# Mutating a minibinder against a bacterial NFACT domain

Our target was a bacterial NFACT RNA-binding domain-containing protein.

Target sequence: MGSKGRPYRTLTFDGFEVLVGRGDDDNDALTFEIAEPHDLWLHVAGGTPGSHVIVRNPGRGEVPREVVERAAAAAAWYSKARGAAKVEVHVCRVADVSKPRGAPAGLVQLARWKSVRVRPEVPGREPG

Starting minibinder: NKGFTLYVRVDDDAVGVSLIAGNTQMILTFPRSKEPKGKPIIKRIRKADAEKAMKLVEELARL

The two are predicted to dock like this:
Amino acid sequence: MGSKGRPYRTLTFDGFEVLVGRGDDDNDALTFEIAEPHDLWLHVAGGTPGSHVIVRNPGRGEVPREVVERAAAAAAWYSKARGAAKVEVHVCRVADVSKPRGAPAGLVQLARWKSVRVRPEVPGREPG
Amino acid sequence: NKGFTLYVRVDDDAVGVSLIAGNTQMILTFPRSKEPKGKPIIKRIRKADAEKAMKLVEELARL
């Protein structure tokens, strides 16, 4: 088994580690097993299929707006809306995301969220 | 007009559903069968998938 079998992609924006899920089961593992309650959770709006995106926030402070917007652009890129000019992306804390008992992979419930509108943008690989 | 908003998006290999009710939202994405023969199942399931997804979300919301 290679080291690239993780259930998520890893990106870095301005020193923040950003994780992008690969599929339904991987998104669940990322959101409910790997992410922590103070991390941010992002997902495209409007019923669009897309990856779960986590901005790791171990310092538990405020994540800068430009980091949130870059993470949202990545969420839009890893979604069925990547070809659109502007995409609405939900943003909340992982603590506000839950999975109802017995729910299938890929189903989540949000207790609250905000949205940002961004252009989908292919993220760079690991910074040098 | 029941105080909810339902979004359904059907793409070539996935169906996405978002149900907003009051101050909460449920989001569901599930894979759509790819048709190696190019059958129009994708077109027919498009509406039927949306209806089944809506009923599933409503049932889950009652739990």
């Amino acid at each position: 088994m290679g080291s690239k079998g993780r259930p998520y992609r890893t990106l870095t924006f301005d020193g923040f580690e950003v994780l992008v899920g690969r599929g339904d089961d991987d998104n669940d593992a990322l959101t409910f097993e790997i992410a922590e309650p103070h991390d941010l959770w992002l997902h495209v709006a409007g019923g669009t299929p897309g990856s779960h995106v986590i901005v790791r926030n171990p310092g538990r402070g405020e994540v800068p707006r430009e980091v949130v917007e870059r993470a949202a652009a990545a969420a839009a890129w890893y979604s069925k809306a990547r070809g659109a000019a502007k995409v609405e992306v939900h943003v909340c804390r992982v603590a506000d995301v839950s999975k109802p008992r017995g729910a299938p992979a890929g189903l989540v419930q949000l207790a609250r969220w905000k949205s940002v509108r961004v252009r989908p943008e292919v993220p760079g690989r690991e910074p040098g | 007009n029941k105080g909810f908003t339902l979004y359904v998006r059907v793409d070539d290999d996935a169906v996405g559903v978002s149900l907003i009710a009051g101050n909460t939202q449920m989001i569901l994405t599930f894979p759509r069968s790819k048709e190696p023969k190019g059958k129009p199942i994708i077109k027919r399931i498009r509406k039927a998938d949306a209806e089944k997804a809506m009923k599933l979300v409503e049932e889950l919301a009652r739990l």

Every structure here was computed, and every change in binding reflects a model's assessment of the interface, not a measurement.

## Gly3 to Pro, Val8 to Ile, Phe30 to His, Pro31 to Lys

The first mutant changed the binder's Gly3 to Pro, Val8 to Ile, Phe30 to His and Pro31 to Lys, and it was predicted to bind more tightly. On the binder's third strand, Phe30 had made no steady contact, and Pro31 had only grazed the target's Asp24. Now His30 hydrogen-bonded to that aspartate, as did the backbone of Lys31. Binder Ile27 and Thr29 also gained contacts with target His43.

Positions 3 and 8 stayed off the interface, so offering donors to a carboxylate seemed the likeliest explanation. All four mutations entered the incumbent, our best design so far.

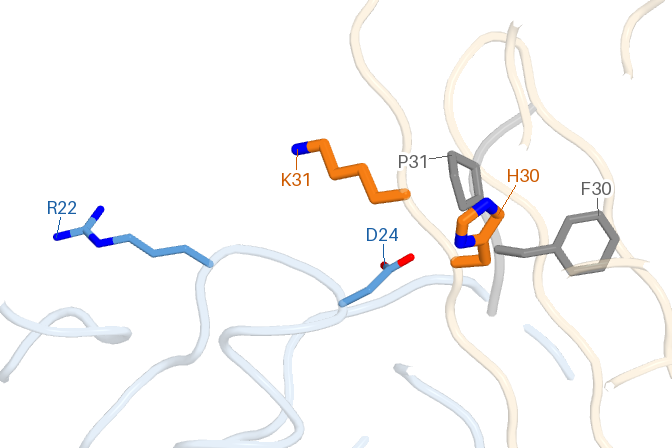
Pro31 to Lys and Phe30 to His near target Arg22 and Asp24, with old side chains gray, new ones orange and target residues blue. Throughout, dashed lines are the polar contacts of just the one model drawn; a bond that most other predictions lack is treated as absent in the text.

## Phe4 to Tyr, Asp11 to Glu

Changing Phe4 to Tyr and Asp11 to Glu left predicted binding about the same. Loop position 4 engaged the target in neither form. On the first strand, the longer Glu11 still lay against target Lys80 and also reached Pro49, to no evident benefit. The incumbent stayed.

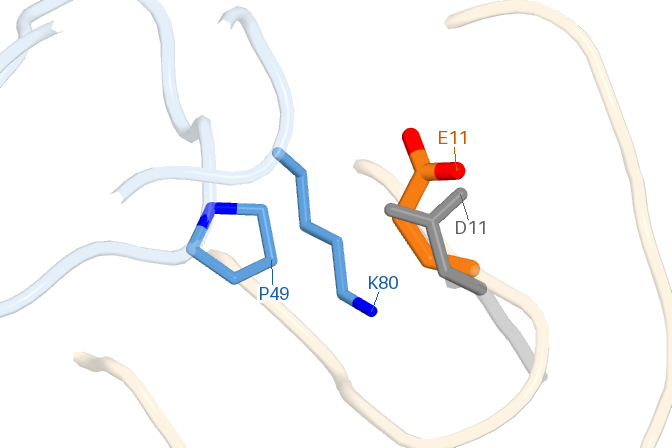
Asp11 to Glu beside target Pro49 and Lys80.

## Ser33 to Lys, Glu58 to Leu

The pair Ser33 to Lys and Glu58 to Leu was computed to be favorable, and both were kept. Neither the loop position, 33, nor the helix position, 58, held a steady contact before or after, and binder Met26 actually lost its packing against target Leu107. The contacts did not explain this gain.

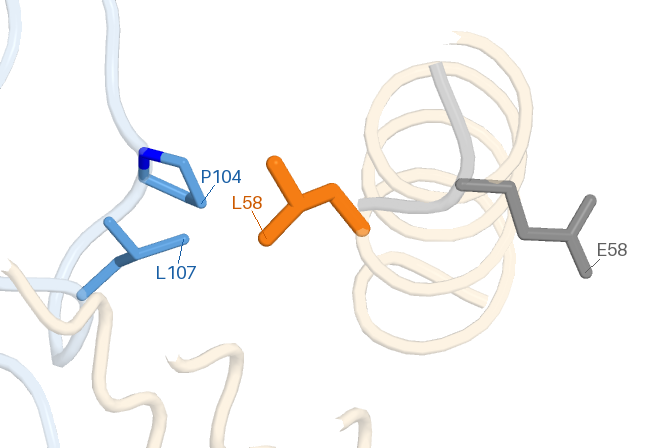
Glu58 to Leu near target Pro104 and Leu107, with the old binder laid onto the new pose.

## Ala14 to Glu, Lys31 to Ala, Leu58 to Lys

A mutant combining Ala14 to Glu, Lys31 to Ala and Leu58 to Lys was predicted to bind far more weakly and was dropped. It could not be placed reliably on the target, leaving us only the old contacts to reason from. Ala14, on the second strand, had rested against target Pro49, where a larger, charged group may have fitted poorly. But the mutant also altered a partner of target Asp24 and put a charge on the binder's helix, so the cause remained open.

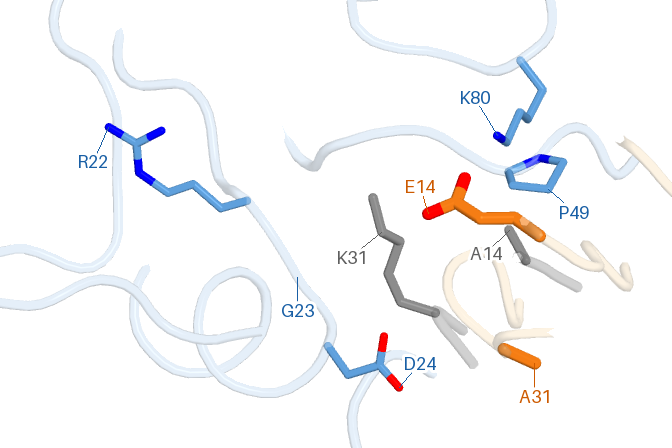
Lys31 to Ala and Ala14 to Glu, overlaid on the earlier pose near target Asp24, Pro49 and Lys80.

## Arg9 to Gly, Ala14 to Arg, Val17 to Leu, Leu58 to Val

Next came Arg9 to Gly, Ala14 to Arg, Val17 to Leu and Leu58 to Val, together computed to be strongly unfavorable. Arg9, on the first strand, had lain against target Pro49 and Lys80 and hydrogen-bonded to the Lys80 backbone. Glycine traded all that for a backbone bond to target Gly47, and binder Asp13 lost its salt bridge to Lys80.

Arg14 still touched target Pro49, Leu17 only brushed Gly47, and Val58 reached target Pro104. The loosened hold around Lys80 was therefore the leading suspect, and the incumbent stood.

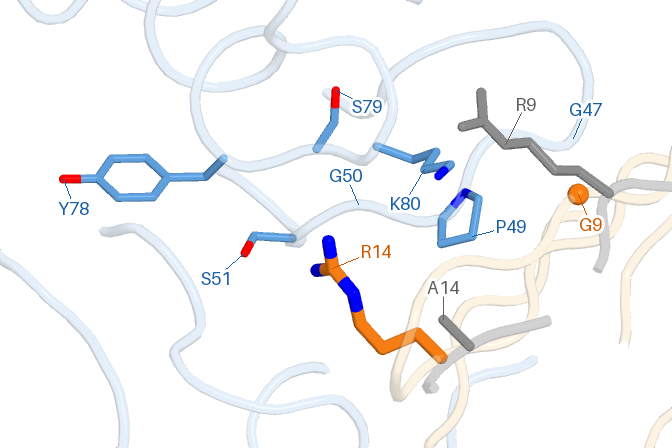
Arg9 to Gly and Ala14 to Arg among target residues including Gly47, Pro49 and Lys80.

## Val10 to Ile, Asp11 to Glu, Lys47 to Asn

With Val10 to Ile, Asp11 to Glu and Lys47 to Asn, the design was predicted to bind more tightly and became the incumbent. Glu11 leaned on target Lys80 as aspartate had, while binder positions 10 and 47 made no lasting contact. The gains appeared elsewhere: binder Met26 and Val57 met target Leu107, and Lys31 met target Gly23. Since Glu11 had already appeared in a neutral mutant, its companions may have helped by subtly reseating the binder.

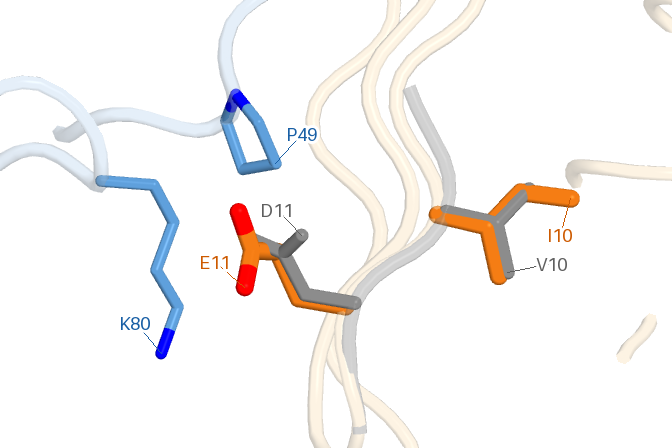
Asp11 to Glu and Val10 to Ile, with target Pro49 and Lys80.

## Ile8 to Val, His30 to Phe, Glu35 to Tyr, Lys52 to Glu

Weaker binding was predicted for Ile8 to Val, His30 to Phe, Glu35 to Tyr and Lys52 to Glu, and none was retained. Of these positions, only 30 touched the target. Phenylalanine has no ring nitrogen to donate a hydrogen bond, and the bond to target Asp24 disappeared, plausibly causing much of the loss. Nearby, binder Thr29 let go of target Gly50, and Lys31 of target Gly23.

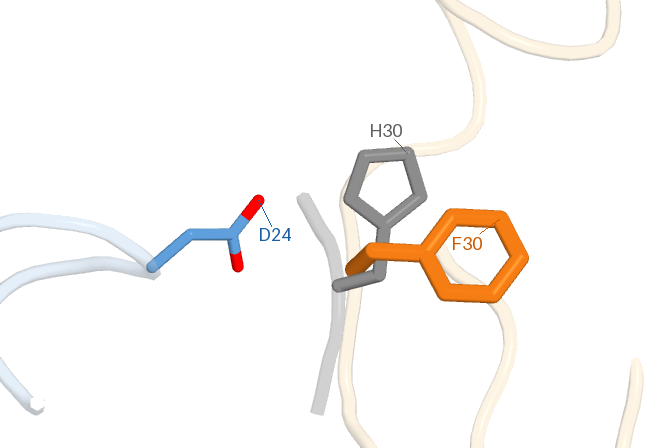
His30 to Phe beside target Asp24.

## Glu11 to Pro, Val15 to Leu, Ile27 to Val

The mutant with Glu11 to Pro, Val15 to Leu and Ile27 to Val was predicted to bind much more weakly and was discarded. No trustworthy complex emerged. In the incumbent, Ile27 had paired its backbone with target Val108 and nestled against target Trp41, His43 and Leu110, a patch that valine might have underfilled. Equally, proline could have distorted the first strand near target Lys80, or Leu15 could have crowded target Pro49.

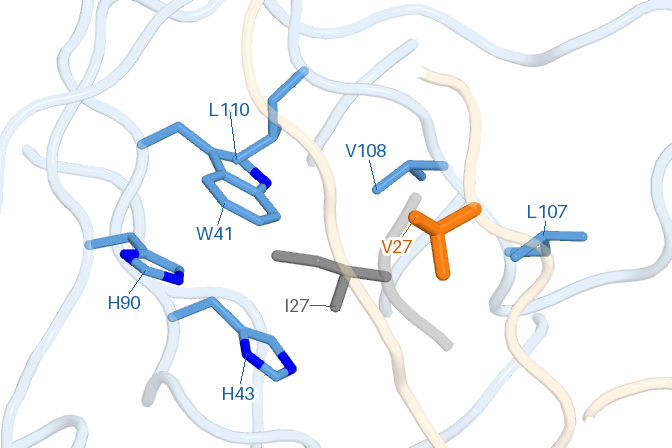
Ile27 to Val, overlaid on the earlier pose near target Trp41, His43, Val108 and Leu110.

## Lys31 to Pro

Reverting Lys31 to Pro, alone, was computed to be unfavorable. Here we could see one position in isolation. Proline still rested against target Asp24, but it has no backbone NH, and the hydrogen bond was gone. So were the contact with target Gly23 and the packing of binder Val57 against target Leu107. This suggested that the backbone donor mattered, and lysine stayed.

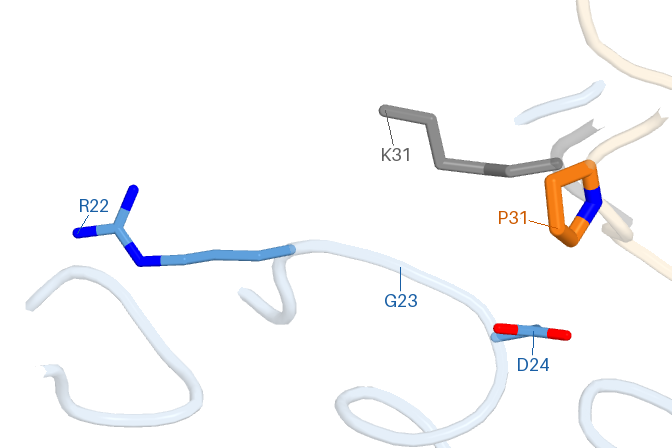
Lys31 to Pro beside target Arg22, Gly23 and Asp24.

## Asp12 to Lys, His30 to Val, Lys31 to Ala

Taking Asp12 to Lys, His30 to Val and Lys31 to Ala gave a mutant predicted to bind more weakly. Loop position 12 remained off the target. Ala31 preserved the backbone bond to target Asp24 but no longer reached Gly23, and Val30 could touch the aspartate without hydrogen-bonding to it. Those losses apparently outweighed new packing against target His90 and Trp113, and the incumbent was unchanged.

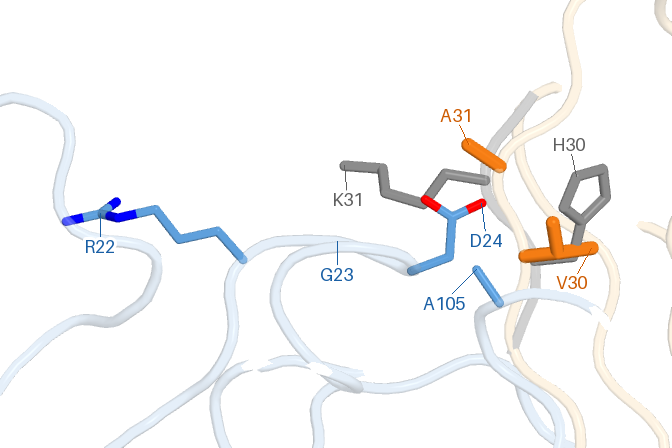
Lys31 to Ala and His30 to Val, with target Arg22, Gly23, Asp24 and Ala105.

## Thr5 to Asp, Asp12 to Pro, Met54 to Gln

Together, Thr5 to Asp, Asp12 to Pro and Met54 to Gln were computed to be favorable and were carried forward. They sat on the first strand, a loop and the helix, respectively, all without steady target contacts, and binder Met26 lost touch with target Pro100. Proline might have stiffened the loop leading to binder Asp13, but the contacts themselves offered no explanation.

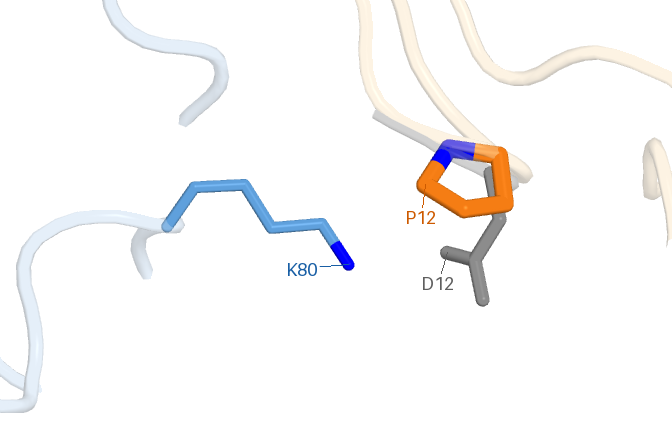
Asp12 to Pro, with target Lys80.

## His30 to Ile, Lys31 to Pro, Pro36 to Arg

Predicted binding fell sharply with His30 to Ile, Lys31 to Pro and Pro36 to Arg. Both hydrogen bonds to target Asp24 vanished, while loop position 36 stayed clear of the target. The losses spread, as binder Arg9, Ile27 and Thr29 gave up contacts with target Lys80, His43 and Gly50, respectively. Removing both donors probably cost more than removing one, although Arg36 may have contributed. The mutant was set aside.

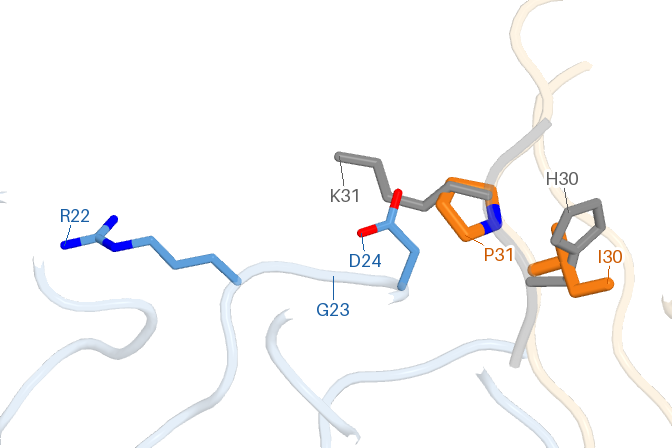
Lys31 to Pro and His30 to Ile beside target Arg22, Gly23 and Asp24.

## Arg9 to Trp, Thr29 to Phe

Two aromatic mutations, Arg9 to Trp and Thr29 to Phe, were computed to be highly unfavorable and were not kept. The mutant had no dependable pose. Thr29 had fitted closely against target Pro49 and Gly50, with hydrogen bonds to His43, Gly50 and Gly106, so there was probably little room for a phenyl ring. Tryptophan, for its part, would have struggled to copy arginine's flexible reach to the backbone of target Lys80. Either could have been responsible.

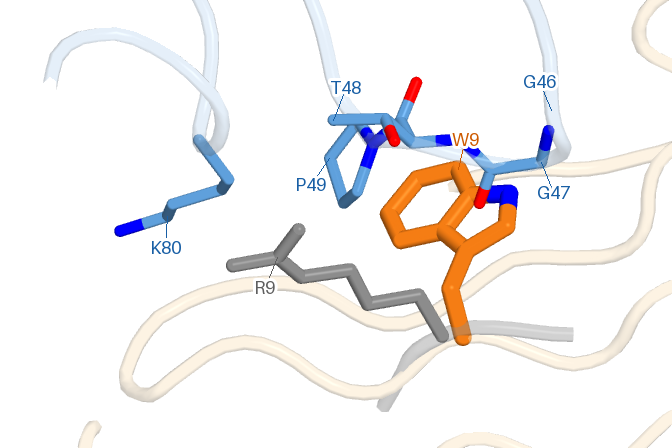
Arg9 to Trp, overlaid on the earlier pose near target Gly46 through Pro49 and Lys80.

## Gly16 to Tyr, Leu28 to Arg

The mutant carrying Gly16 to Tyr and Leu28 to Arg was predicted to bind far more weakly, and its placement was uncertain. Gly16, on the second strand, had skimmed the target loop from Gly47 to Pro49, where tyrosine might have clashed. Leu28, on the third, had covered target Gly106 and Leu107, a nonpolar surface with little to offer a charge. The two effects could not be separated, and the incumbent remained.

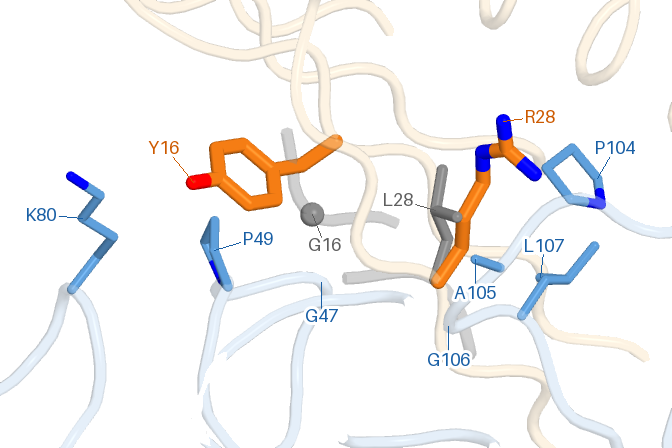
Leu28 to Arg and Gly16 to Tyr among target residues including Gly47, Pro49, Gly106 and Leu107.

## Glu35 to Pro

On its own, Glu35 to Pro was computed to be unfavorable, so glutamate stayed. Neither residue engaged the target, and the contacts gave no reason. Perhaps proline restricted the loop following the third strand.

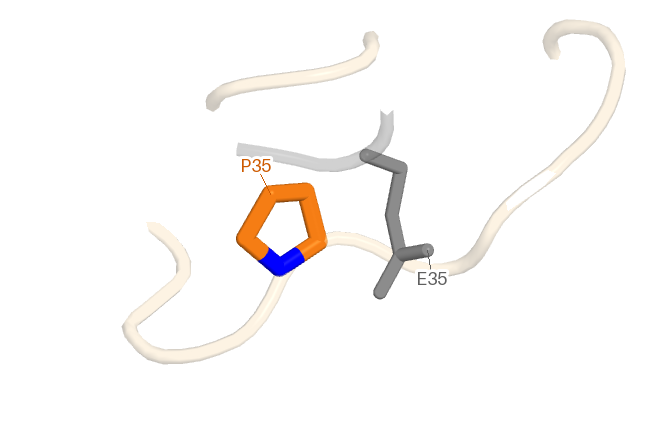
Glu35 to Pro, with no target residue close enough to draw.

## Thr29 to Ser

With the single mutation Thr29 to Ser, the design was predicted to bind more tightly and replaced the incumbent. Serine kept the hydrogen bond to the backbone of target Gly50 and the backbone pairing with target Gly106. It gave up the bond to His43 and the packing against Pro49 and Gly50, while binder Leu28 lost contact with Gly106. Fewer contacts thus accompanied a better prediction, possibly because shedding a methyl group eased a tight fit while sparing the hydroxyl.

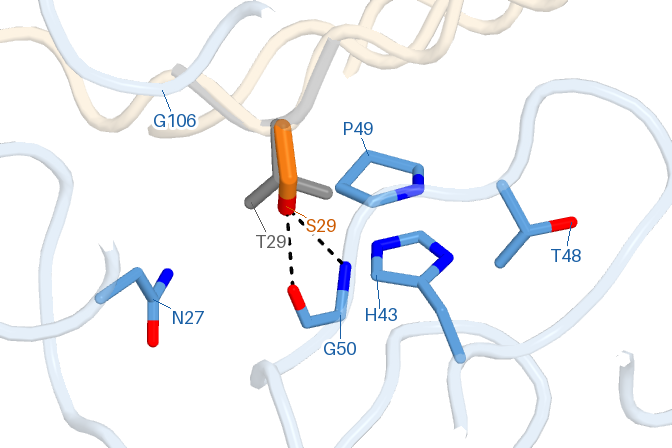
Thr29 to Ser among target residues including His43, Pro49, Gly50 and Gly106.

## What the predictions favored

That serine mutant was the best design overall, predicted to bind far more tightly than the start, with a confidently modelled interface.

Final sequence: NKPFDLYIRIEPDAVGVSLIAGNTQMILSHKRKKEPKGKPIIKRIRNADAEKAQKLVLELARL

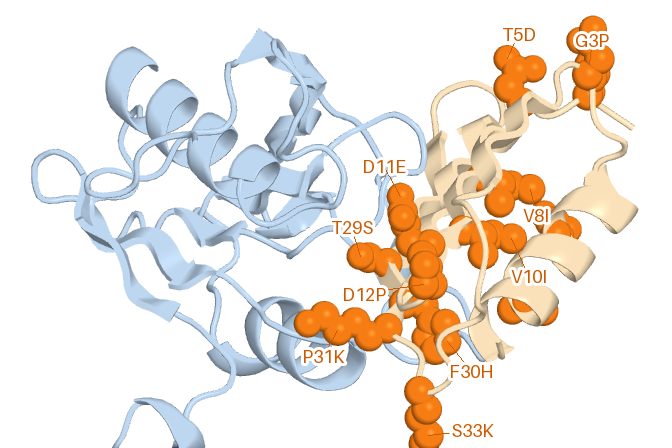
The final complex, with the target pale blue, the binder pale orange and side chains that differ from the start as orange spheres.

So what did this target want? The binder's third strand carried the core of the modelled interface, with Gln25, Ile27 and Ser29 pairing their backbones with target Leu110, Val108 and Gly106. The predictions favored a small hydroxyl side chain at 29 and designs that kept hydrophobic Ile27 and Leu28. They also favored two donors for target Asp24: a histidine at 30 and a free backbone NH at 31, where lysine also reached target Gly23.

Alongside, the favored designs held target Lys80 with Arg9 and acidic residues at 11 and 13, and kept binder positions 14 and 16 small near target Pro49. From the helix, Val57 and Ala61 added nonpolar contacts with target Leu107 and Pro104.

The clearest things to avoid, by these predictions, were prolines at 31 and 35, each tested alone. Nonpolar residues at 30, bulk at 14, 16 or 29, a charge at 28, a shorter side chain at 27 and the loss of Arg9 all appeared in mutants computed to be unfavorable, but always with other mutations, so those warnings were less certain.